# Swaps in a nanobody designed against octanoyltransferase

The target is octanoyltransferase from Buchnera aphidicola.

Target sequence: MNIIIRNLGICNWLGIEEKMIKFTKNRSFNTSDELWCLEHYPVFTYGVLEKKKYAPFIHKIPVFKSNRGGKITFHGPGQLIIYLLIDLRRKKIKFYELVNRIEILIIHILKILKISSYTKKKHPGIYVKKKKICSLGFRIINGCSLHGISLNVNMDLKPFNFISPCGNKKIKMTQIKNFKKNITIKNVQEIFIKNFYILFNY

Starting nanobody, numbered sequentially rather than by an antibody scheme: QVQLVESGGGLVQAGGSLRLSCVVSGSISSDSLMGWYRQAPGKQRELVAAIFSGGRPVYVDSVKGRFTISKDNAKKTVYLQMNSLKPEDTADYFCNLLTKGGGARDVWGQGTQVTVSS

Every structure and outcome here reflects a computed view of the interface, not a laboratory measurement.

1. Does R56S, in CDR2, compromise predicted binding relative to the starting design? No, it's an improvement. R56 forms a salt bridge with target E97 and a hydrogen bond to the backbone of target K92, but it also presses against the positively charged target R101. Serine gives up those contacts and hydrogen-bonds to R101 instead, while binder D31 gains a hydrogen bond to target Y96. Relief of charge repulsion is the likely benefit. This candidate becomes the working design.

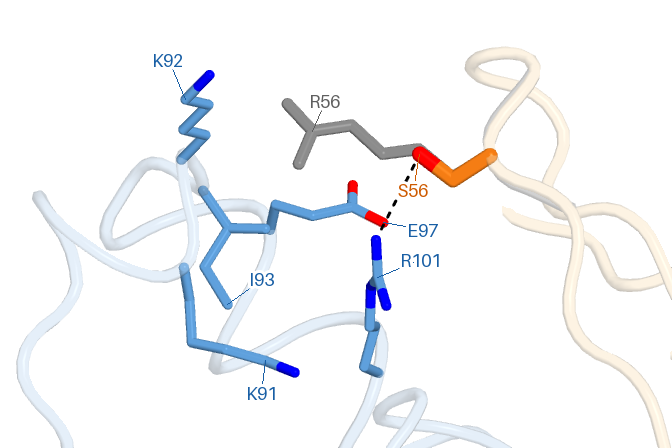
R56S, with the old side chain gray, the new one orange, and target K91, K92, I93, E97 and R101 blue. In every panel, a dashed line is a polar contact in that particular model; the description keeps to bonds found in a majority of the models.

2. Could you tell me whether S32Y, in CDR1, improves predicted affinity? Yes, it does. Serine and tyrosine both merely graze target I104, so direct contact explains little. Elsewhere, binder D31 settles against target N100 and binder S56 gains a hydrogen bond to target E97, suggesting that the ring helps position the loops. S32Y is kept.

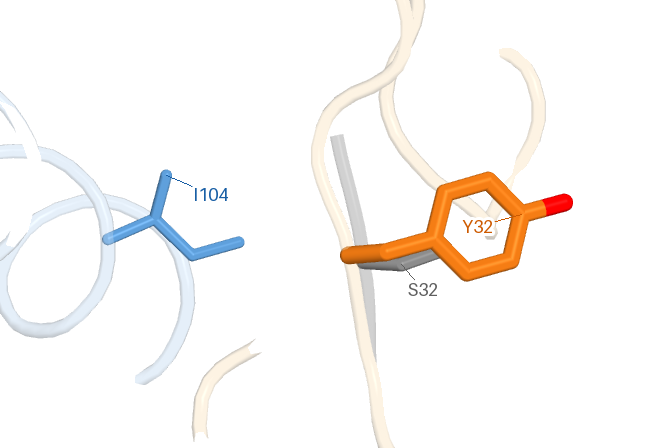
S32Y beside target I104.

3. Is the candidate with T99S and R105K, both in CDR3, predicted to bind better than, worse than or the same as the working design? Far worse. Binder position 99 loses its faint contact with target I107, while lysine at 105 rests on target Y118 as arginine does. These small differences don't explain so large a drop, and neither swap can be blamed alone. Both are discarded.

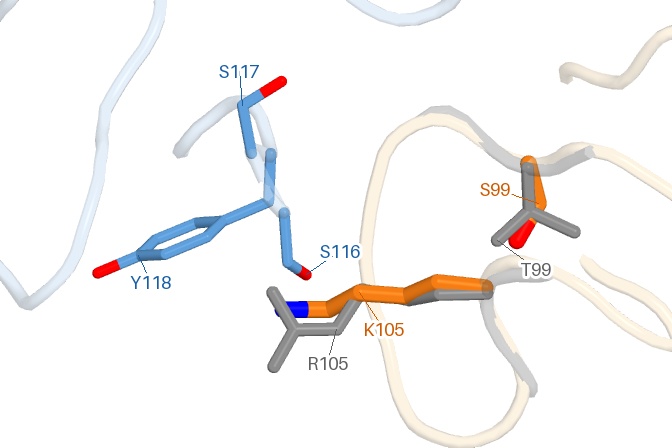
T99S and R105K, with target S116, S117 and Y118.

4. Does P57T, in CDR2, raise, lower or preserve predicted binding? It lowers it sharply. Threonine retains the backbone hydrogen bond to target N201, but binder N96 loses its hydrogen bond to target K111. Proline restricts the backbone, so replacing it in this setting may shift how the nanobody sits. The working design is unchanged.

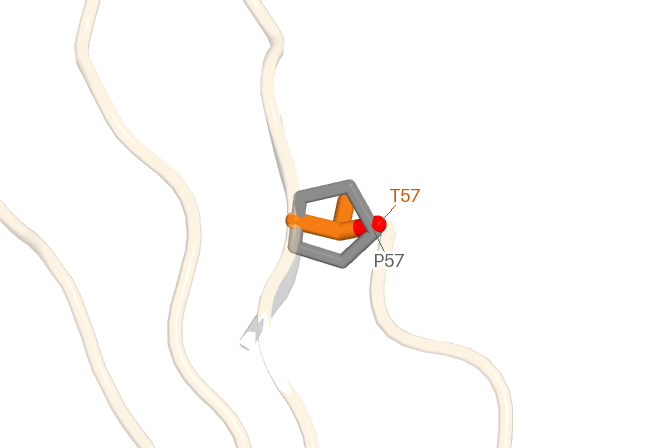
P57T, with no target residue near enough to be drawn.

5. Would Y32L be expected to make this a better or a worse binder? A much worse one. Tyrosine only brushes target I104, yet with leucine the nanobody cannot be placed reliably on the target, leaving no new contacts to interpret. A branched side chain may not support CDR1 as a flat ring does. Y32 stays.

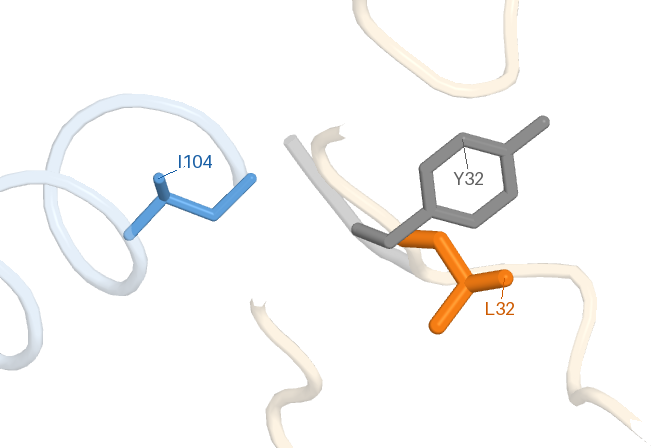
Y32L beside target I104.

6. How is the predicted favorability of binding affected by P57T together with V58G, both in CDR2? It goes up. Binder position 57 loses its backbone hydrogen bond to target N201. Where valine lies against target I198, L199 and N201, glycine only skims I198. Binder S56 also loses its bond to target E97, while binder L98 gains contact with target K111. Since P57T alone does badly, V58G makes the difference in this pairing, perhaps by letting the loop relax, though it is not tested by itself. Both swaps join the working design.

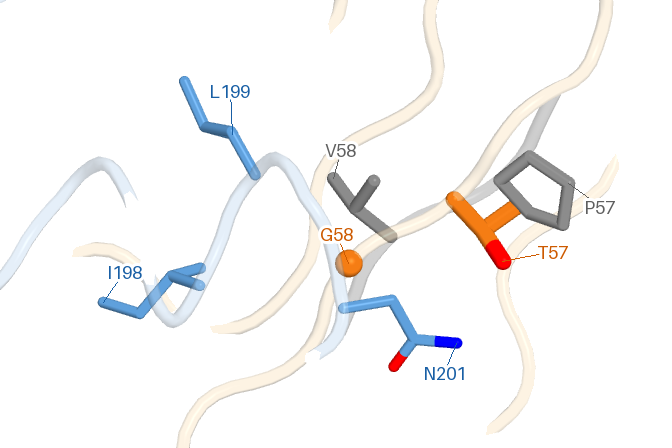
P57T and V58G, with target I198, L199 and N201.

7. Does S56Y compromise modelled binding relative to the working design? No, it roughly matches it. Serine's hydrogen bond to target R101 gives way to a ring lying against target E97 and R101. One kind of contact seems to compensate for the other, and neither residue brings back a positive charge. S56 is retained.

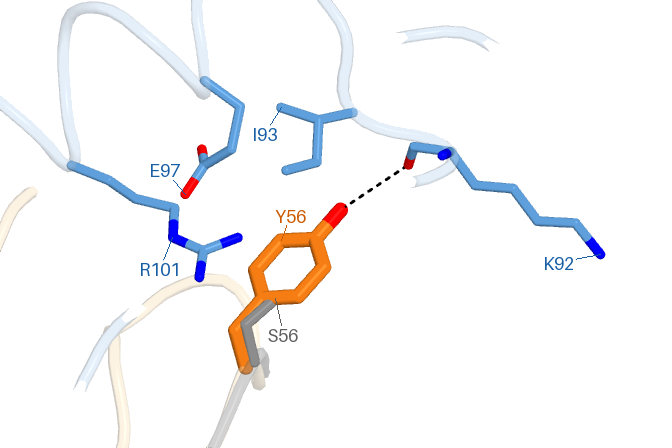
S56Y, with target K92, I93, E97 and R101.

8. Can you say whether Y32F improves predicted affinity? No, it holds about steady. Phenylalanine has the same glancing contact with target I104, although binder L98 slips off target K111. The tyrosine hydroxyl appears dispensable as long as the ring remains. The working design keeps Y32.

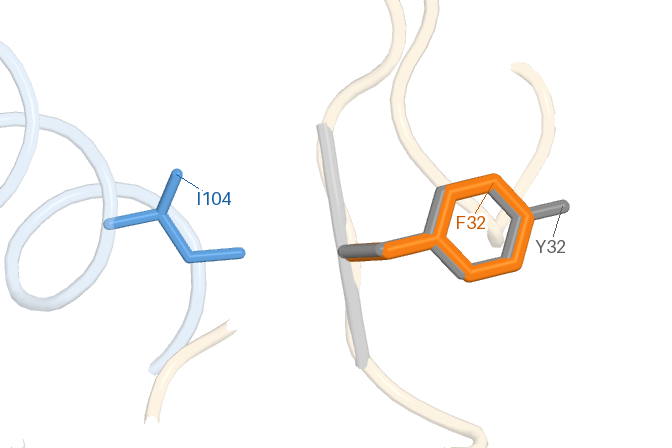
Y32F beside target I104.

9. Is the Y32D candidate better, worse or the same for computed binding? Worse. Aspartate, like tyrosine, hardly reaches target I104, and binder Y37 gains both packing and a hydrogen bond with target H108. The contacts don't account for the decline, but it fits a preference for an aromatic ring at binder position 32. The swap is dropped.

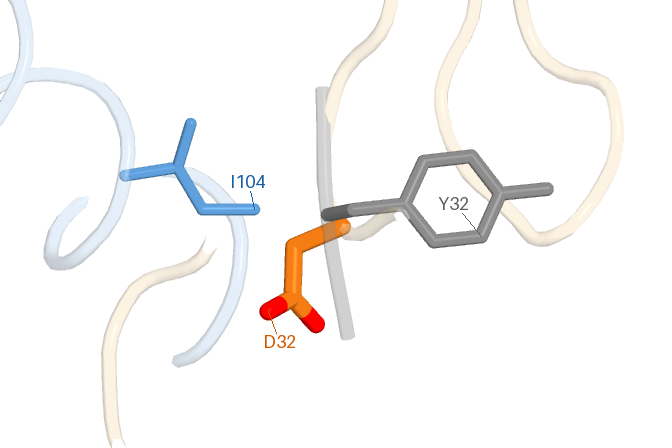
Y32D beside target I104.

10. Do N96V and D106Y, together in CDR3, raise, lower or preserve predicted binding? They lower it greatly. Target K111 loses both its hydrogen bond from N96 and its salt bridge from D106. Valine makes no lasting contact, while the new tyrosine leans on K111 and, along with binder Y37, hydrogen-bonds to target H108. Binder L98 trades target K111 for I104, and binder K100 stops packing against target T119. Depriving the target lysine of its polar partners is a plausible cause, though the swaps cannot be judged separately. Neither is kept.

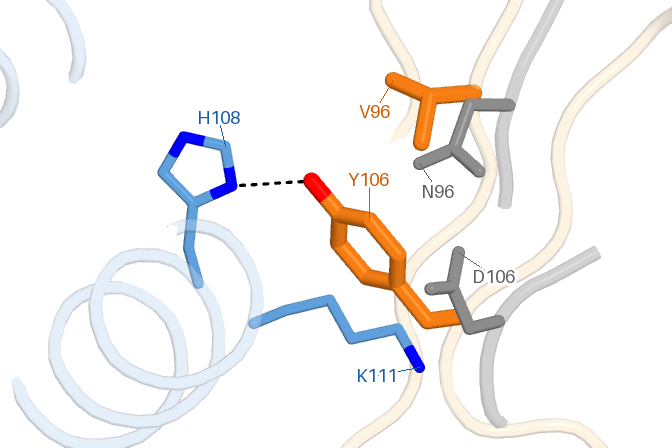
N96V and D106Y, with target H108 and K111.

11. Is D31N, in CDR1, expected to give a better or a worse binder? Neither; it stays comparable. Asparagine sits against target N100 just as the similarly sized aspartate does, so the negative charge seems unnecessary. D31 remains.

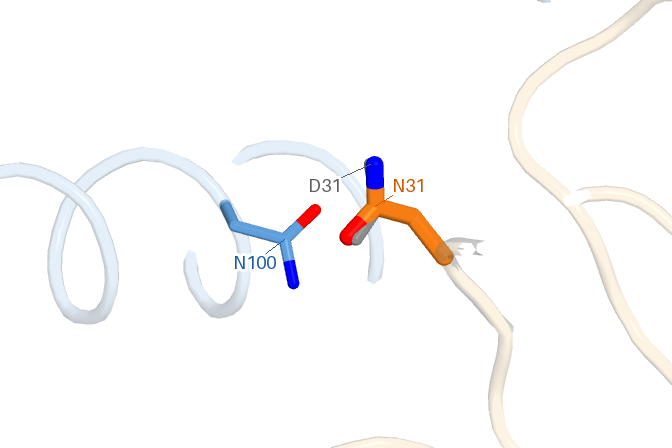
D31N beside target N100.

12. What happens to the predicted favorability of binding when Y32F is paired with G101L, in CDR3? It goes down steeply. Glycine lightly touches target Y118, whereas leucine reaches target K121. Binder L98, K100 and R105 lose their packing against target K111, I107 and Y118, respectively. Because Y32F alone is about neutral, G101L is the likely cause, perhaps because added bulk or lost flexibility distorts CDR3. The pair is set aside.

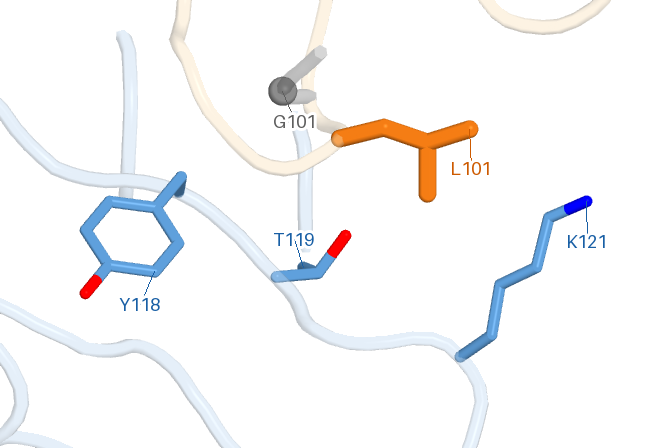
G101L, with target Y118, T119 and K121.

13. Does F52I, in CDR2, compromise predicted binding? Yes, severely. The phenylalanine ring spans target R101, I104 and L199, but isoleucine holds only R101. The smaller side chain apparently cannot cover this hydrophobic patch, and a new contact between binder L33 and target H108 does not make up for it. F52 stays.

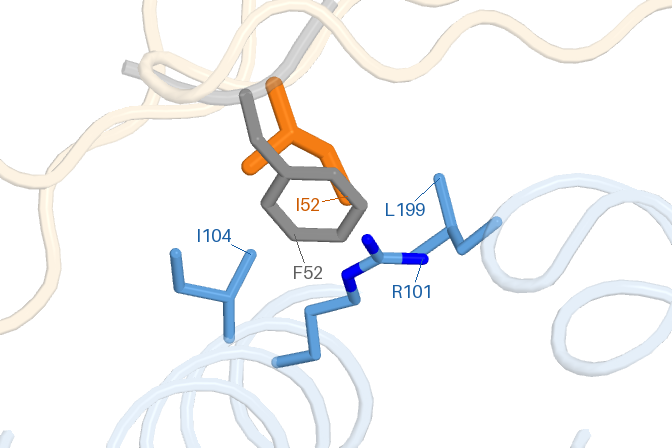
F52I, with target R101, I104 and L199.

14. Could you tell me whether L33M, in CDR1, improves modelled affinity? No, it is essentially level. Methionine preserves leucine's contacts with target I104 and L199 and adds target H108, while binder L98 loses contact with target K111. Either hydrophobic side chain seems able to fill this space. The working design retains L33.

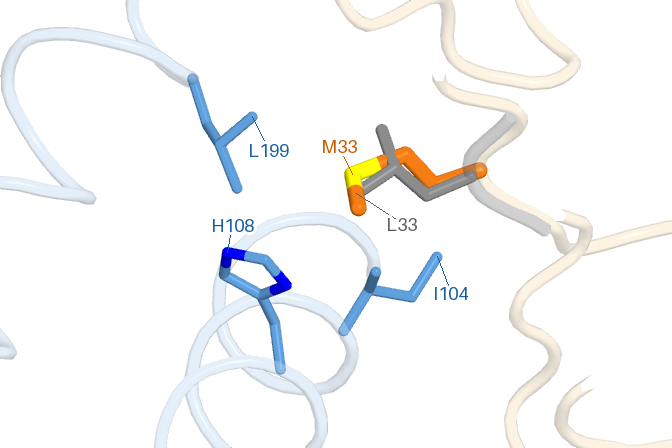
L33M, with target I104, H108 and L199.

15. Is the candidate with L33A and R105Y better, worse or the same for predicted binding? Much worse. Alanine loses target L199 and scarcely reaches I104. In CDR3, tyrosine gives up arginine's hydrogen bond to target S116 and its packing against Y118, making a backbone hydrogen bond to target K111 instead. Binder L98 also loses target I107 and K111. New contacts appear between binder Y37 and target H108, and as a salt bridge between binder E46 and target K194, hinting at a shifted pose. Either swap could be responsible, and neither is kept.

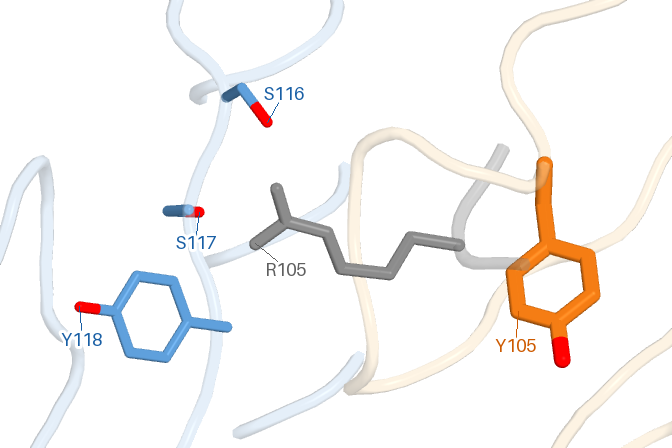
R105Y, with target S116, S117 and Y118.

16. Does L98I, in CDR3, raise, lower or preserve computed binding? It lowers it. Leucine fits against target I107, H108 and K111, while isoleucine misses I107. The two are equal in size, so branching closer to the backbone probably suits this stretch of helix less well. L98 stays.

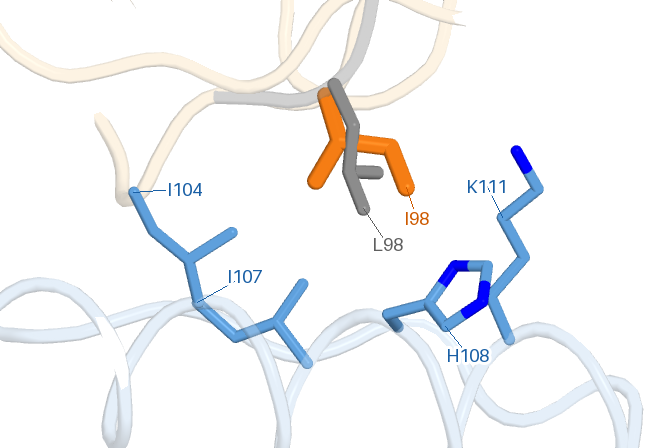
L98I, with target I104, I107, H108 and K111.

17. Would you expect D31Q to make a better or a worse binder? Neither; the prediction is comparable. The longer, neutral glutamine keeps aspartate's contact with target N100 and adds a hydrogen bond to it. Such a bond may yield little because it replaces bonds to water. The swap is not carried forward.

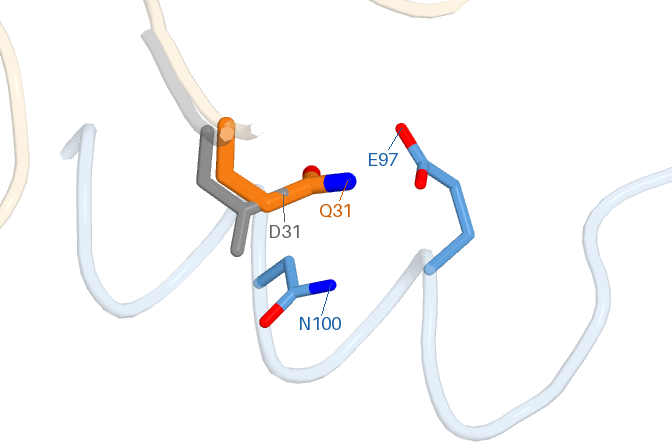
D31Q, with target E97 and N100.

The best design overall is candidate 6, which carries S32Y, R56S, P57T and V58G. It is predicted to bind far better than the starting design, and its interface is modelled with confidence.

Final sequence: QVQLVESGGGLVQAGGSLRLSCVVSGSISSDYLMGWYRQAPGKQRELVAAIFSGGSTGYVDSVKGRFTISKDNAKKTVYLQMNSLKPEDTADYFCNLLTKGGGARDVWGQGTQVTVSS

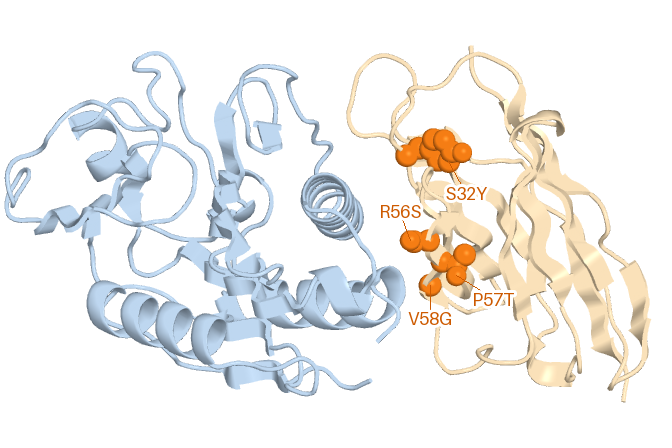
The whole final complex, with the target pale blue, the binder pale orange and the side chains that differ from the start as orange spheres.

What does this target want from a binder? The predictions favor hydrophobic cover for its helices: an aromatic ring at binder position 52 and leucine or methionine at 33 over target I104 and L199, with binder L98 reaching target I107. They also favor polar partners around that patch. Binder N96 and D106 hold target K111, and an uncharged serine or tyrosine at binder position 56 suits target R101. Binder R105 meets target S116 and Y118, though it is only ever swapped alongside another residue. Binder K100, never swapped, forms a salt bridge with target E103 and hydrogen bonds with target N100 and T119.

Binder positions with little direct contact matter too. The predictions favor an aromatic residue at 32, glycine at 101 and threonine at 57 paired with glycine at 58, while 31 accepts aspartate, asparagine or glutamine. They argue against arginine at 56, leucine or aspartate at 32, isoleucine at 52 or 98, P57T on its own, and stripping target K111 of its polar partners.